Editing a minibinder against ACC deaminase

The target was 1-aminocyclopropane-1-carboxylate (ACC) deaminase from Gammaproteobacteria.

Target sequence: MLYSSEIQLLSVQPHWQAVTHPVLAANAVQLWLCGLQSTVAGVSGNKILKLNYPLQSALQQGYAGIVTFGGAFSNHLCAVAASCQQLGLRSIAYVRTEQLDLNNPTLAFCHARGMQLIATDRQHYRLRHQPDYLLQLQQRHPGFLLVPEGGSSADGARGVTQLALEQTPAGKADLLITATASGGTLAGLINRRQSAVLGIAVVKDASLSAKVQQLLTAPQTPPWQLNTDFCGAGYARFSPALLQFCRELASQGIYTEPVYTGKALAGVIELVRAGRIVAGSRLSFFHTGGLQGLDGLLYRRLITAADHALLSGSAAG

Starting binder sequence: MEELMEEYLEMSNDDEDFQQLQAELLYLGYEMPKKEFNDFLDEFEAFLKKHGHDIDLGFFKVD

Backbone model:
């Protein structure tokens, strides 16, 4: 553990919740929901795992701050802005946008935390991988650590391997499960090499299995599968039963939504019901999801204001 | 279209960024005429498939 109190504030720890459901009980299946708690306000645990070494390096080497890149809605930019503010570091972002719009809640979040935002057209933004361009930017921002990328699936997979997500409060999980759209989290669970892994696809992407395979670090893996039975009809098309399932989870203090995490958890229940997840199993479901879709569903009147408050946890506080 | 494909693939490479992309597309689809947005998704899906990415963007269509 690092001695600096600022660095200790970047810690990320698994937070476990047991899920109750009649189907789980009937099959003696334990379902442990694993989320990541972060000590950095407004920043997901996954983003902290990706930033841990760059932030440590900036502090240890006495850099004034971080220079980075991101799109106009980048979670990475939010993570850098909040982390740097908390650590007393400056932050500068080259934002892929023609114009900076502080009505954009992402950019407003970053600005409020002291991040300097620089509008960057797509041609220049694409140069962020070019060594000559990065050298030019380093010279433009002396005393800043350049972190040109922080959102790749490879970074996500590497971050996930740092945590023992199979070690539930009740013992080692027989199966690690995650909702899968990009494959980075799923690949990271597989690269843990501790337990069998199940991805539940929440999007229709025929290339997804190949994307996961490209992120595996060795030819030998534990057993793993990608289940595509629960993608649903579309982003905003979910059954009343799925919405009710999300309400039941919220009553346990588990906040999901019917387009991503809730969809995958409902799939787990169905796989247990069908005997496709072995009775008596201990499951660790890694919950990476935010509640980003709920505002849009409310705005389009696909859920009520009461459901939005319930599912987001806003009614609880 | 090639620039849009690169942007989509970049955001779709991280599960949290992909959740954000979904939220952004939902807002964008509200701000455009529905037919115009859905037609754009069909065109972009065909472009992605032509370039080796068999991705169903109908997932994001609005009613």
């Amino acid at each position: 553990m690092l001695y600096s109190s600022e660095i200790q504030l970047l810690s990320v720890q698994p937070h476990w919740q047991a899920v109750t459901h009649p189907v789980l009980a009937a099959n003696a299946v334990q379902l442990w929901l694993c989320g990541l708690q972060s000590t950095v306000a407004g920043v997901s645990g996954n983003k902290i795992l990706k930033l841990n070494y760059p932030l440590q390096s900036a502090l240890q080497q006495g850099y004034a701050g971080i220079v980075t890149f991101g799109g106009a809605f980048s979670n990475h930019l939010c993570a850098v802005a909040a982390s740097c503010q908390q650590l007393g570091l400056r932050s500068i972002a080259y934002v892929r946008t023609e114009q900076l719009d502080l009505n954009n809640p992402t950019l407003a979040f970053c600005h409020a935390r002291g991040m300097q935002l620089i509008a960057t057209d797509r041609q220049h933004y694409r140069l962020r991988h070019q060594p000559d361009y990065l050298l030019q930017l380093q010279q433009r921002h002396p005393g800043f650590l350049l972190v040109p990328e922080g959102g790749s699936s490879a970074d996500g997979a590497r971050g996930v391997t740092q945590l023992a997500l199979e070690q539930t409060p009740a013992g080692k999980a027989d199966l690690l499960i995650t909702a899968t759209a990009s494959g980075g989290t799923l690949a990271g669970l597989i690269n843990r090499r501790q337990s069998a892994v199940l991805g539940i696809a929440v999007v229709k992407d025929a290339s997804l299995s190949a994307k996961v395979q490209q992120l595996l670090t060795a030819p030998q893996t534990p057993p793993w599968q990608l289940n595509t039975d629960f993608c649903g009809a579309g982003y905003a098309r979910f059954s009343p039963a799925l919405l009710q399932f999300c309400r039941e989870l919220a009553s346990q203090g588990i906040y999901t939504e019917p387009v991503y995490t809730g969809k995958a958890l409902a799939g787990v229940i169905e796989l247990v019901r069908a005997g496709r997840i072995v009775a008596g199993s201990r499951l660790s479901f890694f919950h990476t999801g935010g509640l980003q879709g709920l505002d849009g569903l409310l705005y389009r009147r696909l859920i009520t204001a009461a459901d939005h408050a319930l599912l987001s946890g806003s009614a609880a506080g | 279209m090639e620039e849009l494909m690169e942007e989509y693939l970049e955001m779709s490479n991280d599960d949290e960024d992909f959740q954000q992309l979904q939220a952004e597309l939902l807002y964008l689809g509200y701000e455009m005429p529905k037919k115009e947005f859905n037609d754009f998704l069909d065109e972009f899906e065909a472009f992605l498939k032509k370039h080796g990415h068999d991705i169903d963007l109908g997932f994001f269509k609005v009613d």

All structures and binding outcomes here were predicted by computation, and none was measured.

Round 1 tried E24L+V62I. The binder's E24, in helix 2, lay against target F73, and its V62, in the C-terminal loop, against target R300. The modelled interaction stayed about as strong, and the starting design remained the incumbent. The variant could not be placed reliably on the target, so this said little about either position.

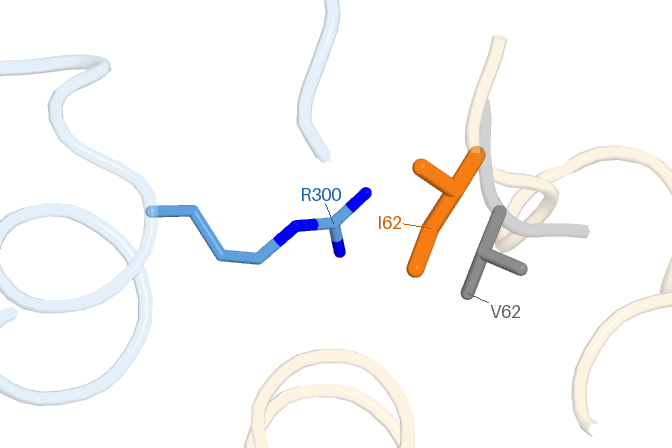
V62I beside target R300, with the old side chain gray, the new one orange and the target blue. The close-ups each come from a single predicted structure, whose polar contacts are dashed; the text counts only contacts that most of the models share.

Round 2 made L26F+Y27I in helix 2, where L26 sat among target Y235, G296, L297 and R300, and Y27 leaned on target Y299. The pair was predicted to stabilize the complex and was carried forward. F26 traded target Y235 for V259 while keeping the other neighbours, I27 touched target G296 and Y299, and binder E31 also reached that tyrosine. The phenyl ring may have filled this patch more fully, though the two contributions could not be separated.

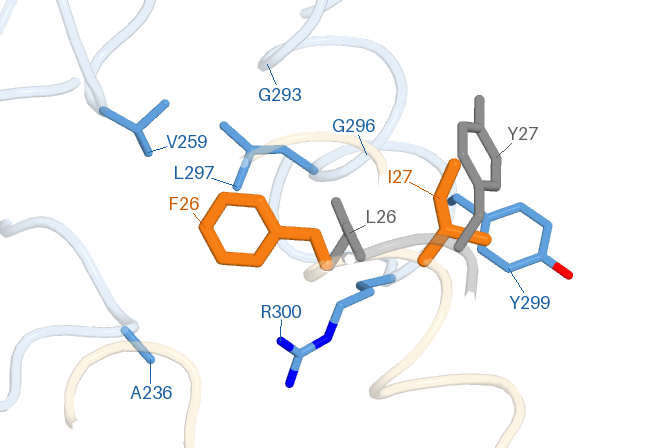
L26F+Y27I among target V259, G296, L297, Y299 and R300.

In round 3 came S12V+E43R. S12, in helix 1, only grazed target S182, and E43, in helix 3, had no lasting partner on the target. The modelled interaction got much stronger, and this became the incumbent. Neither new side chain added a contact, but binder E6 and E10 gained salt bridges to target R126 and R128, and binder F59 met target R237. An indirect effect on how the binder sat was plausible, since the local contacts did not explain the gain.

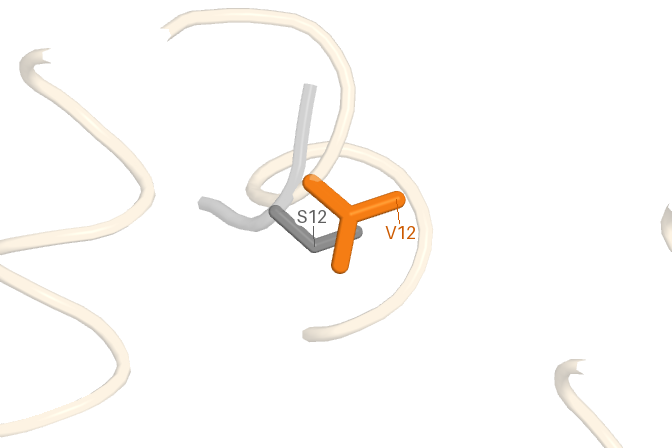
S12V, with no target residue near enough to draw.

Round 4 tested E7Y+D54I. E7, in helix 1, formed a salt bridge with target R96, while the loop residue D54 hydrogen-bonded through its backbone to target D205, A206 and S207. The edits were predicted to destabilize the complex greatly and were dropped. Y7 moved to target F73 and S74, and I54 lost the backbone bonds, merely brushing target K204 and D205. Losing the charge pair could have been costly, as could putting a beta-branched residue in a closely fitted loop.

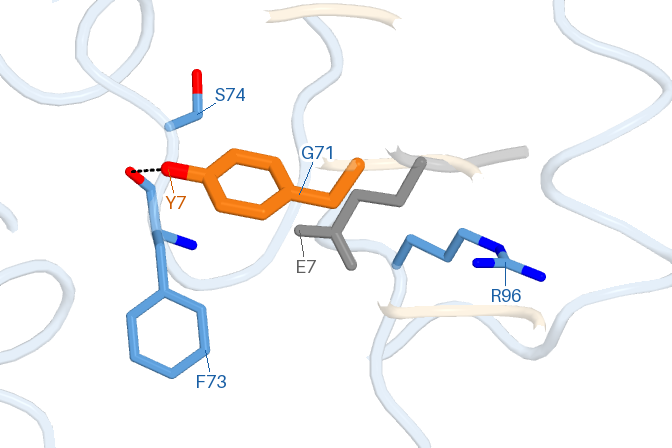
E7Y with target F73, S74 and R96.

Round 5 introduced D17P+H53W. D17, early in helix 2, paired with target K47, and H53, in the loop, hydrogen-bonded to target K211. The modelled interaction got much weaker, and the incumbent stayed. No trustworthy pose emerged. Proline removes both the charge and a backbone NH, and tryptophan is much bulkier than histidine, so either might have been responsible.

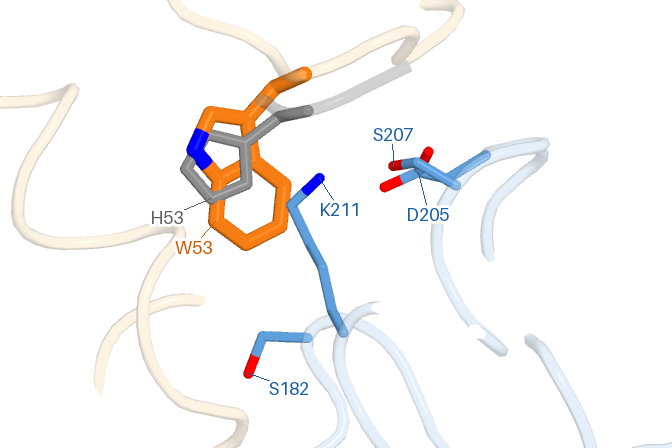
H53W near target D205, S207 and K211.

Round 6 made F18W+E31V at opposite ends of helix 2. F18 rested on target A181 and V203, and E31 hydrogen-bonded to target Y299. Predicted stability was essentially unchanged, and neither edit was kept. W18 held the same neighbours and added target Y260, while V31 made no persistent contact. Unless the effects cancelled, position 18 had room for a larger aromatic ring and the bond from E31 was dispensable.

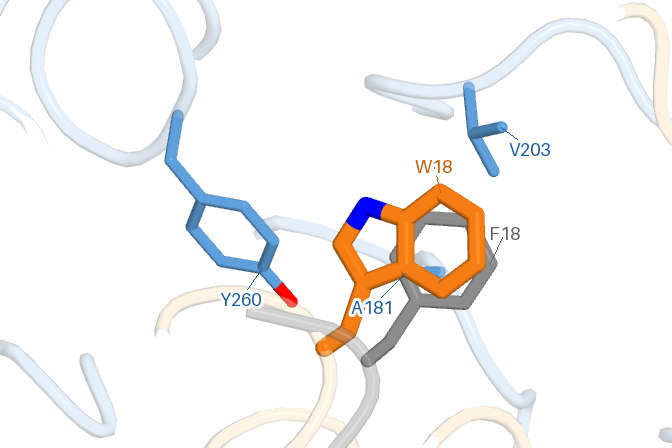
F18W against target A181, V203 and Y260.

Round 7 combined E6L+D54E, changing the helix 1 partner of target R126 and the loop residue whose backbone held target D205, A206 and S207. The modelled interaction got neither clearly stronger nor weaker, so the incumbent stood. L6 gave up the salt bridge and only skimmed target R96 and R122, while E54 preserved the backbone bonds. The bridge from position 6 seemed to matter little, and position 54 appeared to work mainly through its main chain.

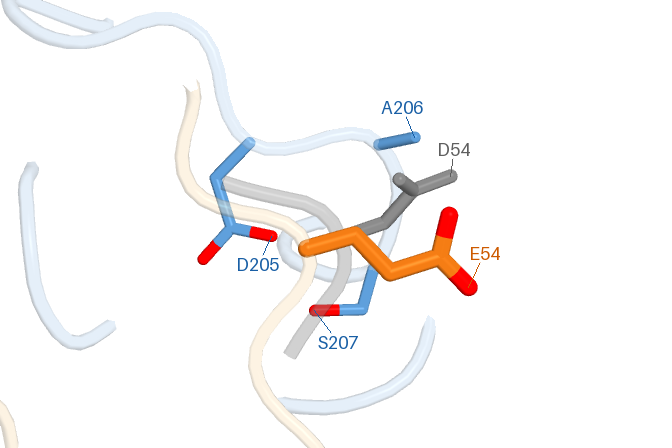
D54E alongside target D205, A206 and S207.

Round 8 tried F18R+I55T. F18 covered target A181 and V203, and the loop residue I55 lay against target D205. A large destabilization of the complex was predicted, and the pair was discarded. R18 formed a salt bridge with target D205 but left V203 and came close to the like charge of K211. T55 hydrogen-bonded to the same aspartate, and binder D15 lost a bond to target Y260. The new polar contacts probably did not repay the loss of nonpolar packing.

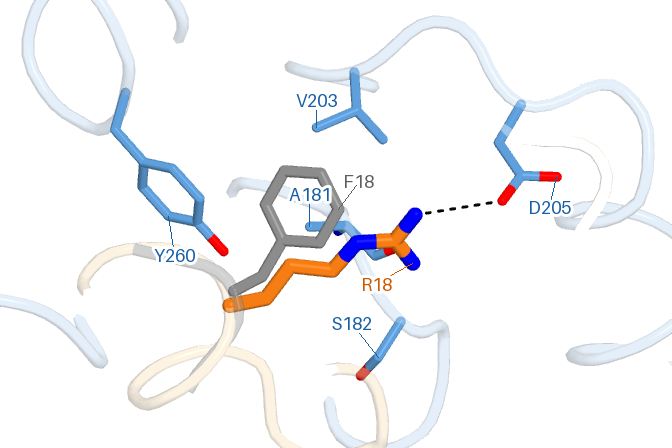
F18R among target A181, V203, D205 and Y260.

In round 9 the edits were E6D+Q19F. E6 paired with target R126, and Q19, in helix 2, sat against target Y260. The modelled interaction weakened sharply, leaving the incumbent in place. D6 switched to target R122, while F19 touched target Y260 and G289. Elsewhere, binder D14 lost packing against target K50, and binder F59 its backbone bond to target A236. Since position 6 had tolerated leucine, the likelier cause was a rigid ring crowding the site at 19.

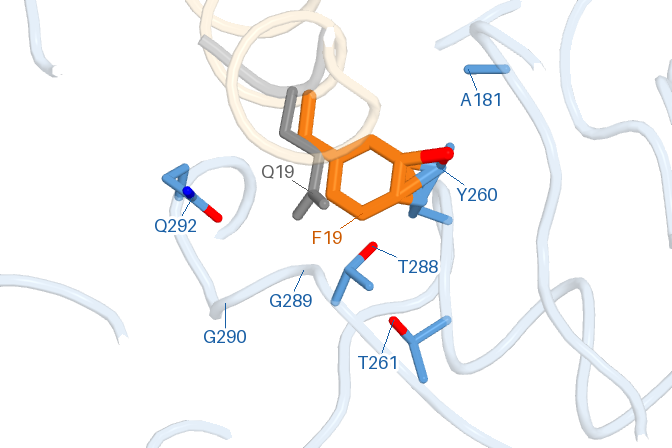
Q19F surrounded by target Y260, T288, G289 and Q292.

Round 10 tested D15N+D54S. D15, at the start of helix 2, hydrogen-bonded to the backbone of target A181, S182 and T185 and to the hydroxyls of S182, T185 and Y260. Binder D54 lay along target A206. The pair was predicted to destabilize the complex severely and was set aside. S54 kept its backbone bonds, but N15 lost target T185 and picked up A179. A nest of backbone amides and hydroxyls suits an anion, so the missing charge at 15 was the more probable explanation, though it was not tested alone.

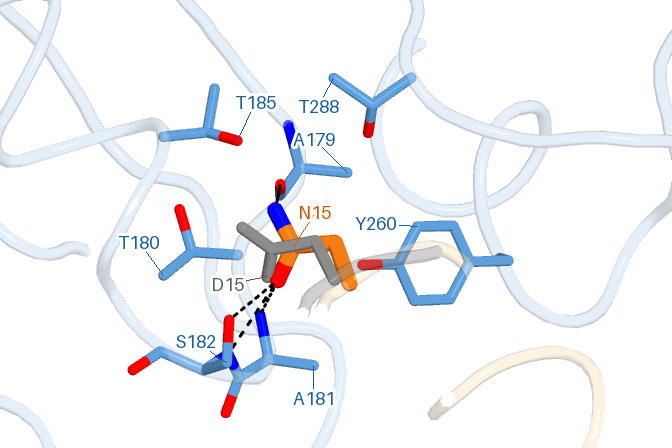
D15N with target A179, A181, S182, T185 and Y260.

Round 11 made D17E+F59Y. D17 paired with target K47, while F59, in the loop, shared a backbone bond with target A236 and touched R237 and V259. The modelled interaction became far weaker, and the incumbent was retained. E17 kept the salt bridge. Y59 shifted its backbone bond to target Y235 and hydrogen-bonded to C231 and K263, while binder D15 lost bonds to target T185 and Y260. Either the longer acid or the repositioned loop may have pulled helix 2 out of its seat.

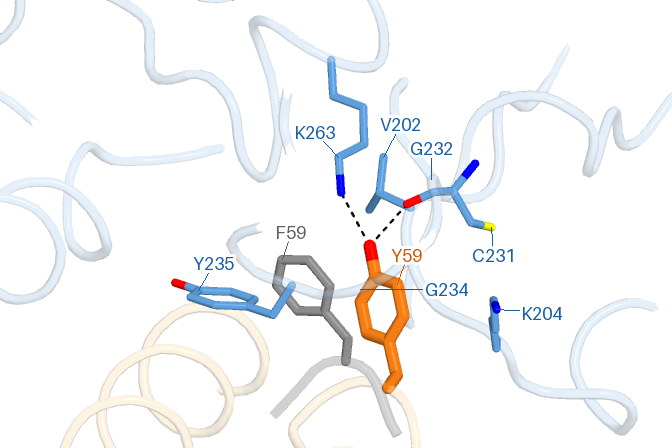
F59Y among target K204, C231, Y235 and K263.

Round 12 brought L25Y+I55M. L25, in helix 2, made only glancing contact with target R300, and I55 rested on target D205. These edits were predicted to destabilize the complex substantially and went no further. The variant's placement was too uncertain to show why.

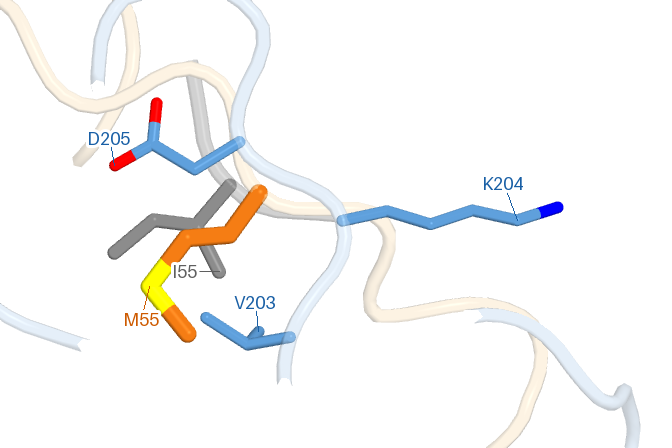
I55M, with the variant laid onto the earlier design's pose, beside target V203, K204 and D205.

Round 13 reversed two charges on helix 1 with E3K+E10R. E3 touched target R122, and E10 formed a salt bridge with target R128 while lying near the acidic E149. The modelled interaction got much weaker, and the incumbent held. K3 still touched target R122, but R10 now faced target R128 with a like charge. Replacing attraction with repulsion on this arginine-rich surface probably accounted for much of the loss.

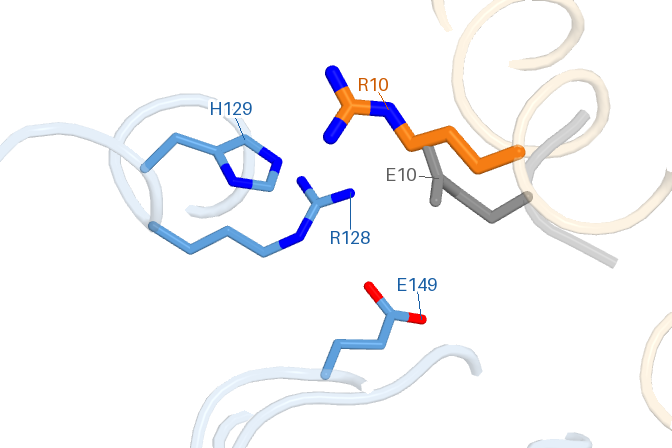
E10R near target R128, H129 and E149.

Round 14 tried D15Q+K61R. D15 sat in its hydrogen-bond network with target A181, S182, T185 and Y260, and K61, near the binder's C terminus, lay on target Y235. The complex was predicted to be strongly destabilized, and the edits were rejected. There was no dependable pose to inspect. Glutamine is both neutral and longer than aspartate, so the result fitted a need for a short acid at 15, without clearing K61R.

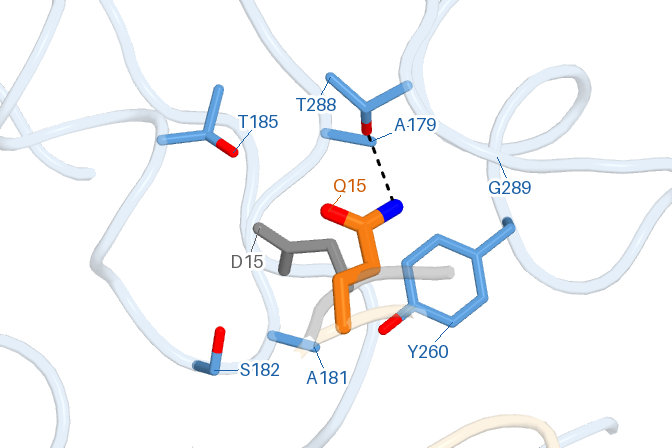
D15Q with target A181, S182, T185 and Y260.

Round 15 combined Q22V+F59E. Q22, in helix 2, scarcely reached target V259 and Y260, and F59 contacted target A236, R237 and V259. The modelled interaction held roughly level, and the incumbent was unchanged. V22 stayed peripheral. E59 kept the backbone bond to target A236, hydrogen-bonded to G232 and formed a salt bridge with K263. These polar contacts may have compensated for the ring, and unlike the tyrosine variant, this one preserved the loop's backbone pairing.

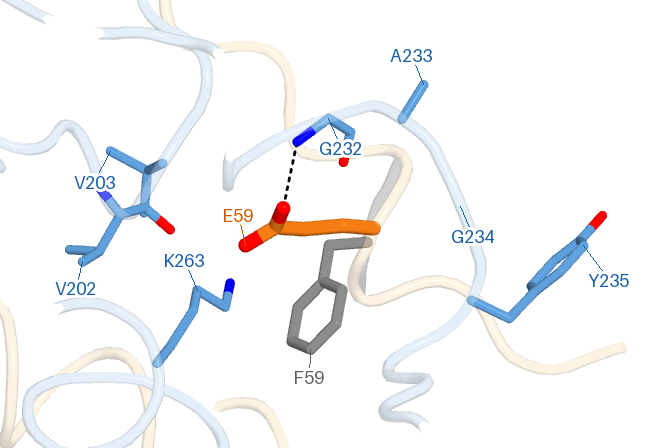
F59E near target G232, G234 and K263.

Round 16 made E10D+Y30R. E10 paired with target R128, and Y30, late in helix 2, lay across target Y299 and R300. The modelled interaction got stronger, and the variant became the incumbent. D10 kept the salt bridge and added a hydrogen bond to target H129. R30 retained the packing, bonded to the backbone of target Y299 and reached R301 despite their like charges. Binder D63 also gained a bridge to target R237, while binder E6 lost its bridge to target R126. The added polar contacts plausibly outweighed the costs, but neither edit could be credited alone.

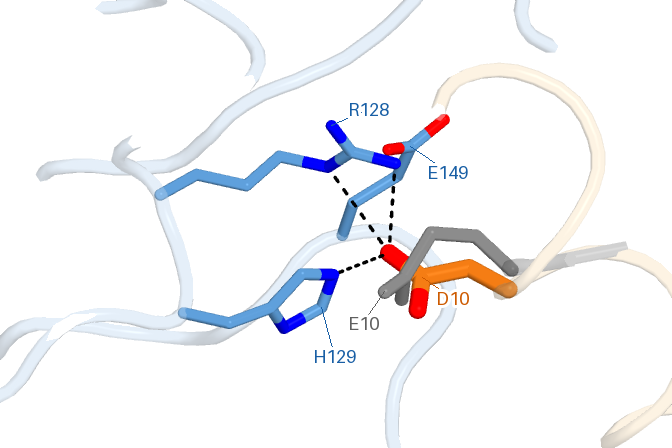
E10D beside target R128, H129 and E149.

Round 17 tested E7D+N13K in helix 1. E7 formed a salt bridge with target R96, and N13 bonded through its backbone to target S153. The pair was predicted to destabilize the complex and was not adopted. Both contacts survived, and D7 even added a bridge to target R122. However, binder E6, E16 and D63 lost polar contacts with target R128, N75 and R237, respectively, suggesting that a wider shift offset the local gain.

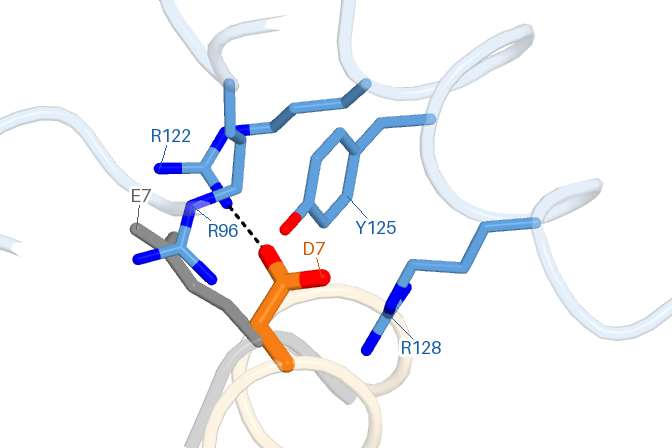
E7D with target R96, R122, Y125 and R128.

The best design overall was the incumbent from round 16, carrying E10D+S12V+L26F+Y27I+Y30R+E43R. Its modelled interaction was much stronger than that of the starting design, and its interface was predicted with confidence.

Final binder sequence: MEELMEEYLDMVNDDEDFQQLQAELFILGREMPKKEFNDFLDRFEAFLKKHGHDIDLGFFKVD

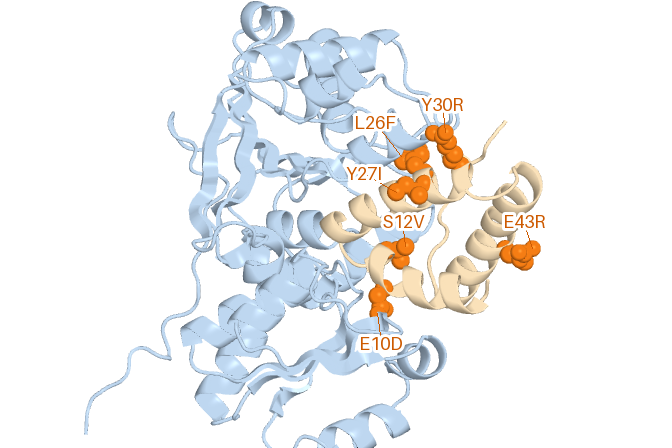
The whole final complex, with the target pale blue, the binder pale orange and the side chains that differ from the start as orange spheres.

The predictions favored a binder with an acidic centre: D15 in the hydrogen-bond nest of target A181, S182, T185 and Y260, flanked by binder D14 and D17 pairing with target K47 and, for D14, K50 as well. Next to these, they favored an aromatic ring at binder position 18 over target A181 and V203, and glutamine at 19 against target Y260. Helix 1 did best with glutamate at 7 and aspartate at 10 facing target R96 and R128. Further along helix 2, binder F26, I27 and R30 supplied packing and a hydrogen bond around target Y299 and R300. The binder's C-terminal loop relied on backbone bonds from 54, 56 and 59 to target A206, K204 and A236, and accepted glutamate at 54 or 59. Binder V12 and R43 were favored together, for reasons the contacts left unclear.

Because the edits came in pairs, the cautions remained inferences. The predictions argued against neutral amides at binder position 15, positive charge at 10 or 18, proline at 17, a bulky ring at 7 or 19, and loop side chains that disturbed the backbone pairing.